Engineer: The target is the C-terminal domain of GSTU1, a probable glutathione S-transferase from rice: AAYARATARFWADYVDRKLYDCGSRLWRLKGEPQAAAGREMAEILRTLEAELGDREFFGGGGGGRLGFVDVALVPFTAWFYSYERCGGFSVEEVAPRLAAWARRCGRIDSVAKHLPSPEKVYDF

The starting design is a 63-residue minibinder: MVRLLIRKVIVDGKEMYALIKEFIDENGNKIFPFYYASVKDASEADDDDEDKIYEFIDKLNEQ

The two are predicted to dock like this:
Amino acid sequence: AAYARATARFWADYVDRKLYDCGSRLWRLKGEPQAAAGREMAEILRTLEAELGDREFFGGGGGGRLGFVDVALVPFTAWFYSYERCGGFSVEEVAPRLAAWARRCGRIDSVAKHLPSPEKVYDF
Amino acid sequence: MVRLLIRKVIVDGKEMYALIKEFIDENGNKIFPFYYASVKDASEADDDDEDKIYEFIDKLNEQ
């Protein structure tokens, strides 16, 4: 319980600081700085995929449930298309289990109902 | 800045409690607020109450 919440806080903070900051640079910058942010984003996604492991969701226990990390990370899935286009990589190629996780979350009505379209996010 | 919080919101004219992921730009403006579907039977919400966030998540899982 205490360890589970501490771990969740760590990874949610990781997302809110590291992923967000890197994504912002991908979106704002051009040229080599953008390419460097793309390589960094790929590593961030691989790190998150390693934490996910073989679970269906980041959340509790057996992996069949949404958790704190899942709800913290899911909004960024709307940005994956933009990250791929700006950074020159494929989420499916660098973090296939995380890409599958994103699709699983998208099948949950309470989650999917309010996600912006990836194309709309990209044009932003 | 990015943060996860629970707020009472109005969606299509109806009040509901929603778990919200706020994206705040460098100027303090909210951009692309994301929110999960509400659970109307969620009790009183507090932006900083981690226990309430976990209760909301539990209700999301029941749907």

What does the site look like?

Analyst: It is mostly helical. The binder's three strands and its helix cover a hydrophobic patch including target Phe68, Val71, Pro75, Phe76 and Trp79, with salt bridges to target Arg5, Arg9, Asp16 and Arg65. These structures, like every gain, loss or tie we discuss, are computed estimates rather than measurements.

Engineer: What does Lys21Trp do in the binder's second strand?

Analyst: Lys21 forms a salt bridge with target Asp16, hydrogen-bonds to the Ala72 backbone and rests against Ala72 and Pro75. The mutation is predicted to be very damaging, leaving no reliable binding arrangement. A bulky, neutral ring probably cannot replace the amine's polar interactions.

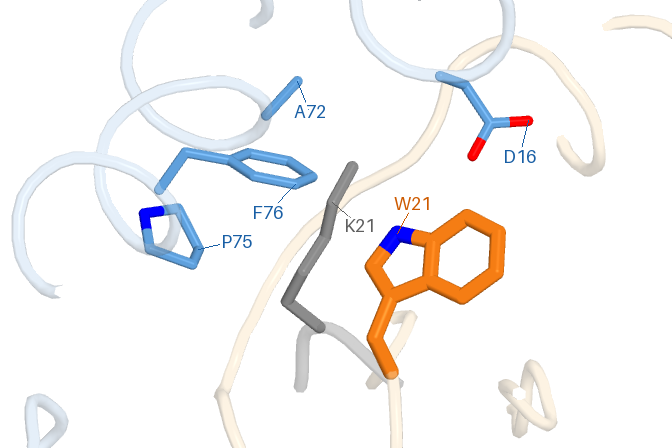
Lys21Trp is shown with the old side chain gray, the new one orange, and target Asp16, Ala72, Pro75 and Phe76 blue. Dashes in these pictures mark polar contacts in a single prediction; the description keeps to bonds found in a majority of the models.

Engineer: And Leu60Thr, in the helix?

Analyst: Leu60 only grazes target Val71 and Ser110. Threonine is predicted to be severely harmful, and the binder's placement becomes uncertain. Such light contacts explain little; perhaps the branched, polar residue unsettles the helix.

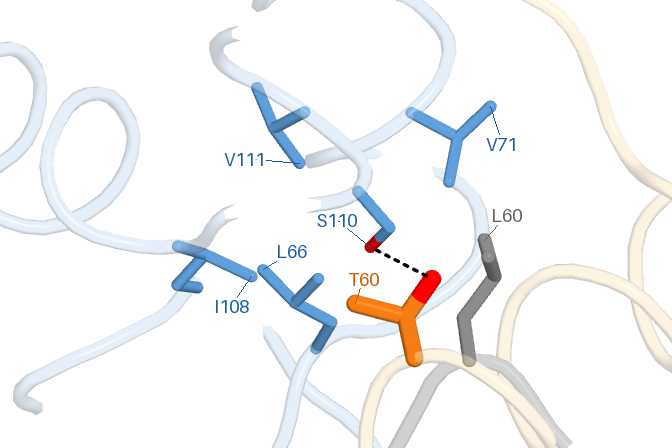
Leu60Thr appears near target Leu66, Val71 and Ser110.

Engineer: What about Phe32Tyr, Pro33Leu, Ala37Val and Val39Pro together?

Analyst: In the third strand, Phe32 lies against target Trp79, Pro33 has no lasting contact, and Ala37 touches target Ser110 and shares a backbone hydrogen bond with it. Val39 is in a loop, without a steady partner. The set is predicted to be helpful and becomes the best design so far. The binder shifts: Leu33 takes over target Trp79, Tyr32 reaches target Val121 and Phe124, and Val37 merely brushes target Ser110. Binder Val2 leaves target Tyr20, and binder Phe34 loosens from target Leu115. The new hydrophobic packing may outweigh those losses, but no single mutation can be credited.

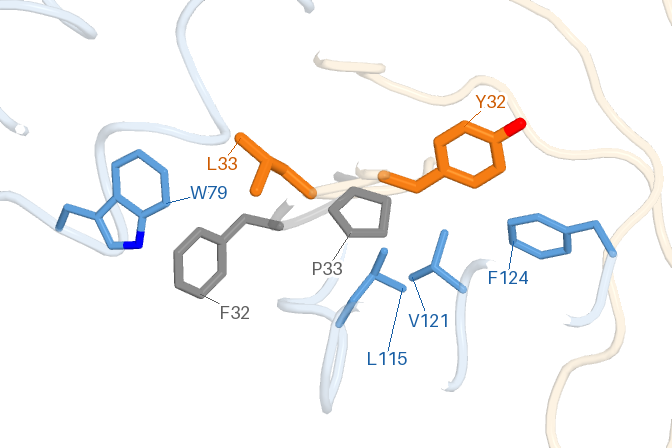
Phe32Tyr and Pro33Leu are drawn with target Trp79, Leu115, Val121 and Phe124.

Engineer: On that background, how does Leu19Tyr fare?

Analyst: Leu19, in the second strand, presses on target Val71. Tyrosine is predicted to be highly damaging, with no convincing fit. Its larger ring and hydroxyl may not suit this nonpolar spot.

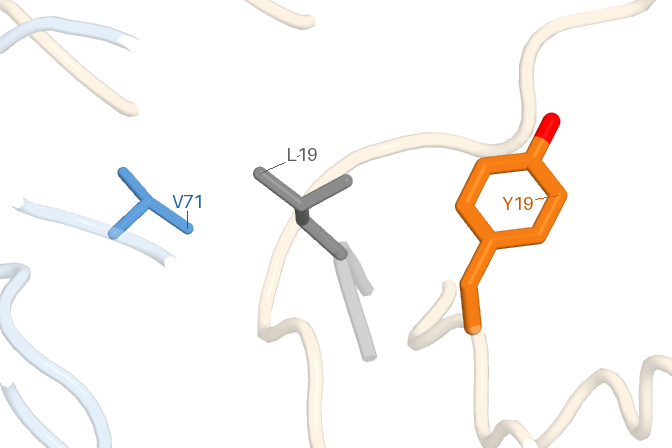
Leu19Tyr is shown beside target Val71.

Engineer: And Val2Glu, Leu4Val, Phe34Tyr and Tyr35Trp?

Analyst: In the first strand, Val2 touches target Asp16 and Leu4 touches target Phe68. Binder Phe34 and Tyr35 skim the target around Ala112 and Leu115. This variant is predicted to be very harmful and has no dependable placement. Glutamate could repel target Asp16, though the four effects cannot be separated.

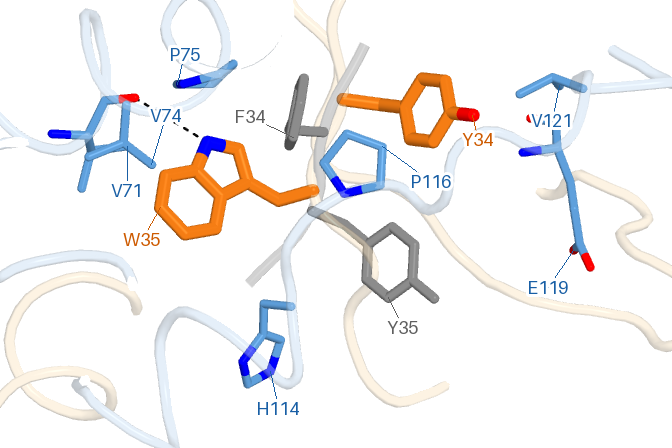
Tyr35Trp and Phe34Tyr appear with target Val74, Pro75, His114 and Pro116.

Engineer: How about Phe23Val, Tyr32Phe, Ile57Gln and Asp58His?

Analyst: Phe23 meets target Tyr20 and Phe76, and Tyr32 meets target Val121 and Phe124. Ile57 covers target Gly67, Phe68 and Val71, while Asp58 pairs with target Arg65. Together the mutations are predicted to be severely damaging, and no credible complex emerges. Losing hydrophobic surface and a charge pair at once is a plausible cause.

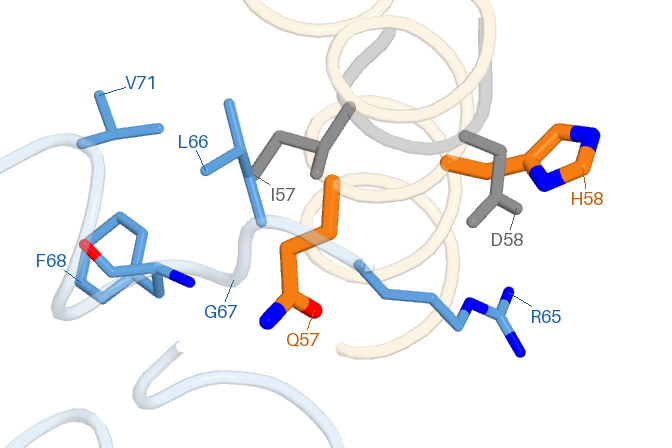
Ile57Gln and Asp58His are drawn with target Arg65, Gly67, Phe68 and Val71.

Engineer: What of Lys8Phe, Lys30Ile, Tyr36Ser and Tyr54Ile?

Analyst: Neither lysine keeps contact with the target. Tyr36 lies across target Val71, Val74, Val111 and Ala112, and Tyr54 against target Arg5 and Phe68. The combination is predicted to be strongly harmful, with the docking unresolved. Removing two interface rings may be responsible, but neither change is isolated here.

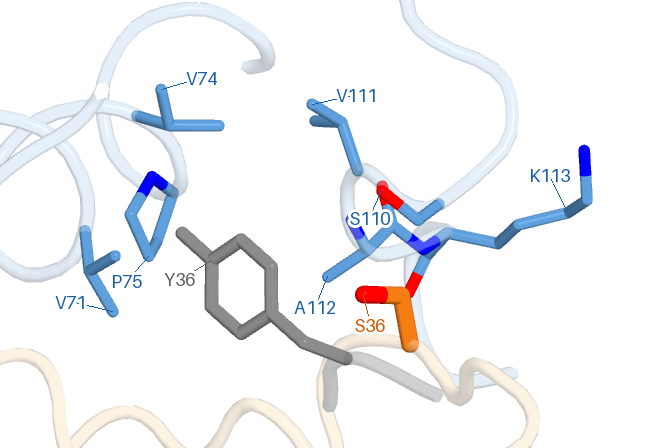
Tyr36Ser is shown among target Val71, Val74, Val111 and Ala112.

Engineer: And Leu33Pro, Tyr35Ala, Glu44Asp and Asp47Thr?

Analyst: Leu33 rests on target Trp79, Tyr35 brushes target Ala112 and Leu115, and the two acidic loop residues have no steady partners. The variant is predicted to be tolerated, with no clear gain, so it is not kept. Pro33 still meets target Trp79, while binder Val2, Leu4 and Phe23 pick up target Tyr20, Ala72 and Trp79, respectively. Gains and costs may cancel.

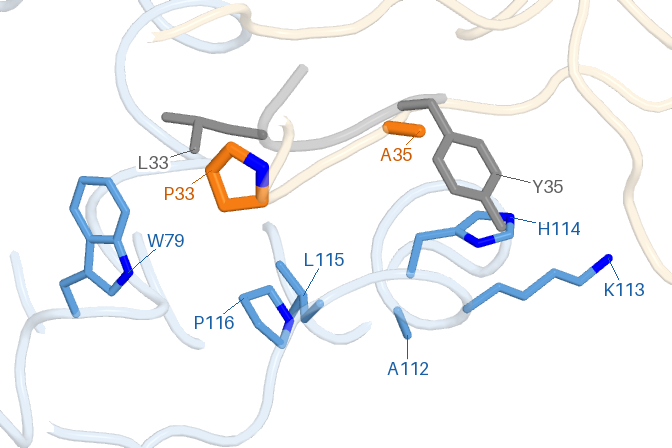
Tyr35Ala and Leu33Pro appear with target Trp79, Ala112, His114 and Leu115.

Engineer: What happens with Asn61Glu?

Analyst: Near the end of the helix, Asn61 nestles against target Arg65 and Leu66 and hydrogen-bonds to the latter's backbone. Glutamate is predicted to be very damaging, and the binder cannot be placed reliably. Its side chain cannot donate a hydrogen bond, which may matter more than attraction to the arginine.

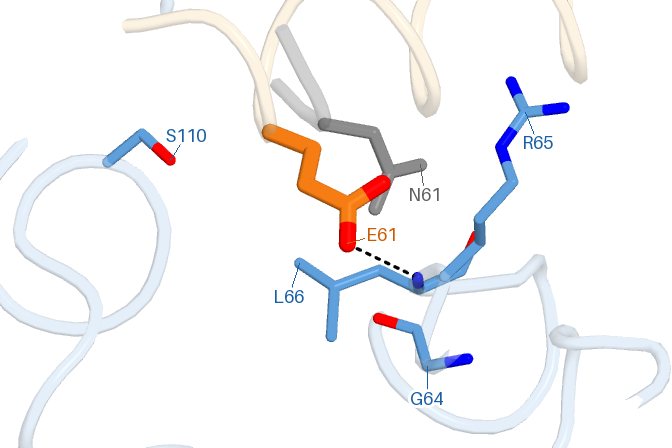
Asn61Glu is drawn with target Gly64, Arg65, Leu66 and Ser110.

Engineer: What about Tyr35Ala alone?

Analyst: Tyr35 has only glancing contact with target Ala112 and Leu115. Alanine is predicted to be advantageous and is carried forward. It settles on target Pro75, and binder Phe23 gains target Trp79, although binder Glu50 loses its salt bridge to target Arg5. The smaller side chain probably lets the strand sit closer.

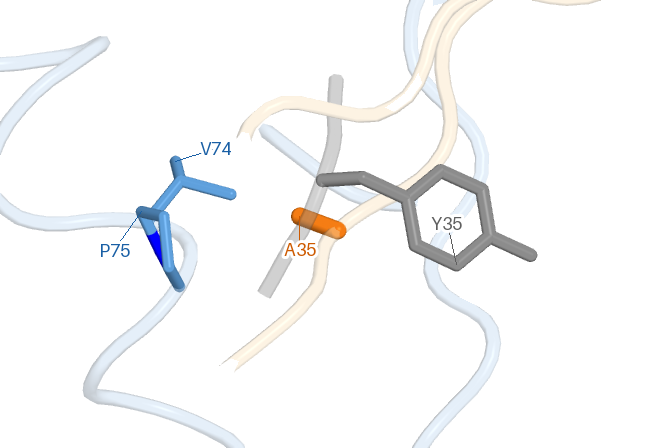
Tyr35Ala is shown with target Val74 and Pro75.

Engineer: And adding Asp47Thr to that?

Analyst: Asp47 sits in a loop with no persistent target contact. The mutation is predicted to be harmful and is dropped. Threonine finds no partner either, and binder Phe23 loses target Trp79. The local contacts do not explain this, so the effect may be indirect.

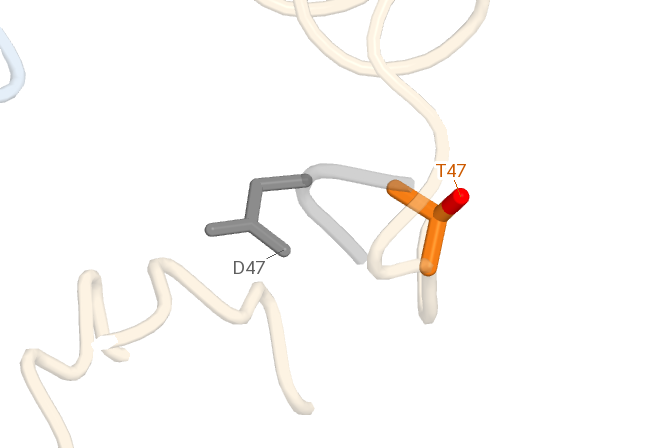
Asp47Thr is shown with no target residue close enough to draw.

Engineer: How does Val37Met do?

Analyst: In the best design so far, Val37 leans on target Val111. Methionine is predicted to be highly harmful. It meets target His114 instead, and the binder moves, separating its Ala35 from target Pro75 and its Leu60 from target Leu66. The longer side chain may lever the strand out of position.

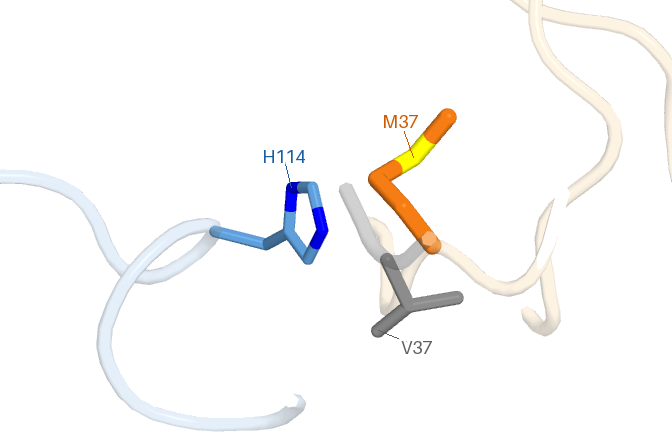
Val37Met appears beside target His114.

Engineer: And Phe34Glu?

Analyst: Phe34 just skims target Pro75 and His114. This mutation is predicted to be helpful, and it is kept. Glu34 only brushes target Pro75 and forms no salt bridge, so contacts do not account for the gain. A polar residue may simply suit a position with little to bury against the target.

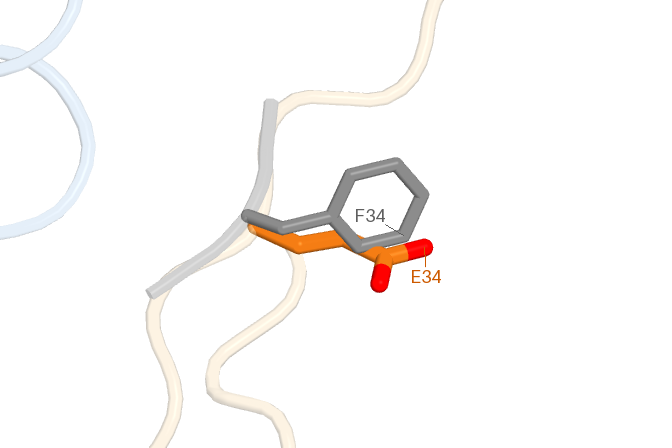
Phe34Glu is shown with no target residue within drawing range.

Engineer: What does Tyr36Ser do by itself?

Analyst: Tyr36 now lies against target His114. Serine is predicted to be severely damaging, with no trustworthy arrangement, as in the earlier combination containing it. The ring probably supplies packing that a short polar side chain cannot.

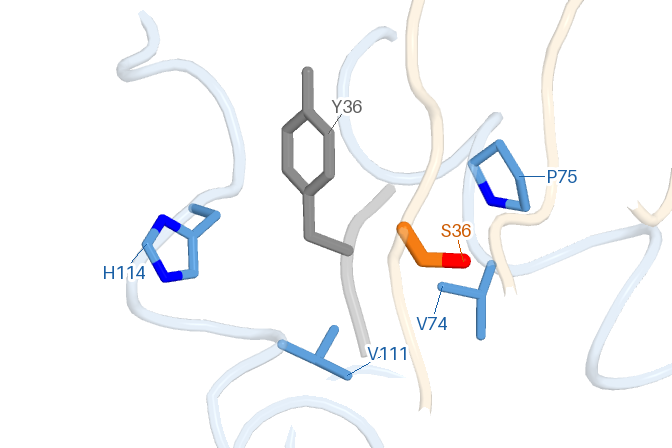
Tyr36Ser is drawn with target Val74, Pro75, Val111 and His114.

Engineer: How about Lys14Tyr?

Analyst: Lys14, in the second strand, scarcely reaches target Ser110. The swap is predicted to be very harmful, leaving the complex ill-defined. That faint contact offers no explanation; the binder's own fold might be affected.

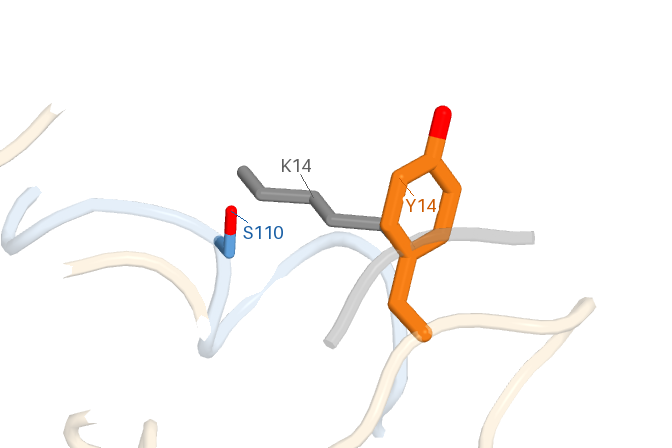
Lys14Tyr appears near target Ser110.

Engineer: And Tyr54His?

Analyst: From the helix, Tyr54 presses on target Arg5 and Phe68. Histidine is predicted to be harmful, so tyrosine stays. Both contacts persist, and binder Ile31 gains target Phe124. The smaller, more polar ring may cover the same surface less well.

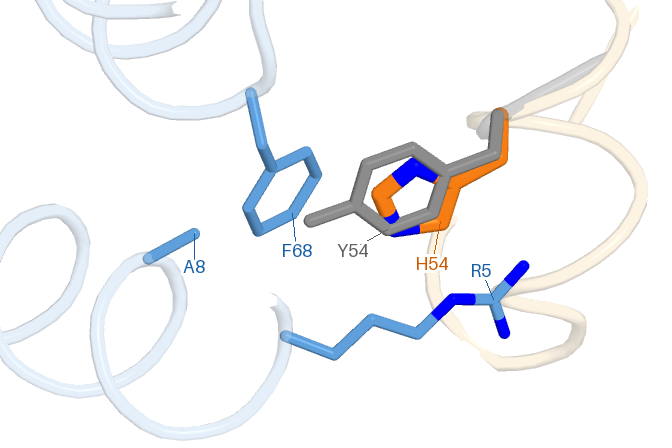
Tyr54His is shown with target Arg5, Ala8 and Phe68.

Engineer: Which design comes out best overall?

Analyst: The one carrying Phe32Tyr, Pro33Leu, Phe34Glu, Tyr35Ala, Ala37Val and Val39Pro. It is predicted to be far better than the start, with a confidently modelled interface: MVRLLIRKVIVDGKEMYALIKEFIDENGNKIYLEAYVSPKDASEADDDDEDKIYEFIDKLNEQ

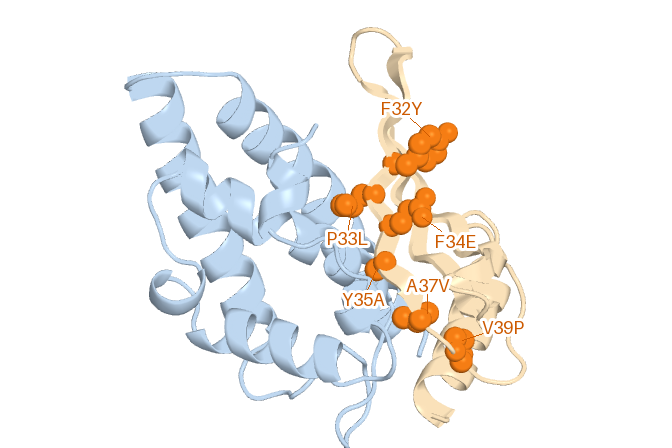
The whole final complex has the target pale blue, the binder pale orange, and side chains that differ from the start as orange spheres.

Engineer: So what does this target want from a binder?

Analyst: The predictions favor a hydrophobic center with polar anchors around it. Binder Leu4, Leu19, Ile53, Tyr54 and Ile57 cover target Phe68 and Val71, while binder Phe23, Leu33 and Ala35 cover the target's Pro75, Phe76 and Trp79 patch. Binder Lys21 pairs with target Asp16, binder Asn61 bonds to the target Leu66 backbone, and binder Glu50 and Asp51 meet target Arg9 and Arg5.

On the binder, the single mutations favor a small residue at 35, glutamate over phenylalanine at 34, tyrosines at 36 and 54, and leucines at 19 and 60. They argue against extra bulk at 19 or 37 and against giving up the hydrogen-bond donors at 21 and 61. They also favor keeping Lys14 and Asp47, although the latter shows a backbone hydrogen bond with target Arg9 only in the final model: little visible contact does not make a position free to change.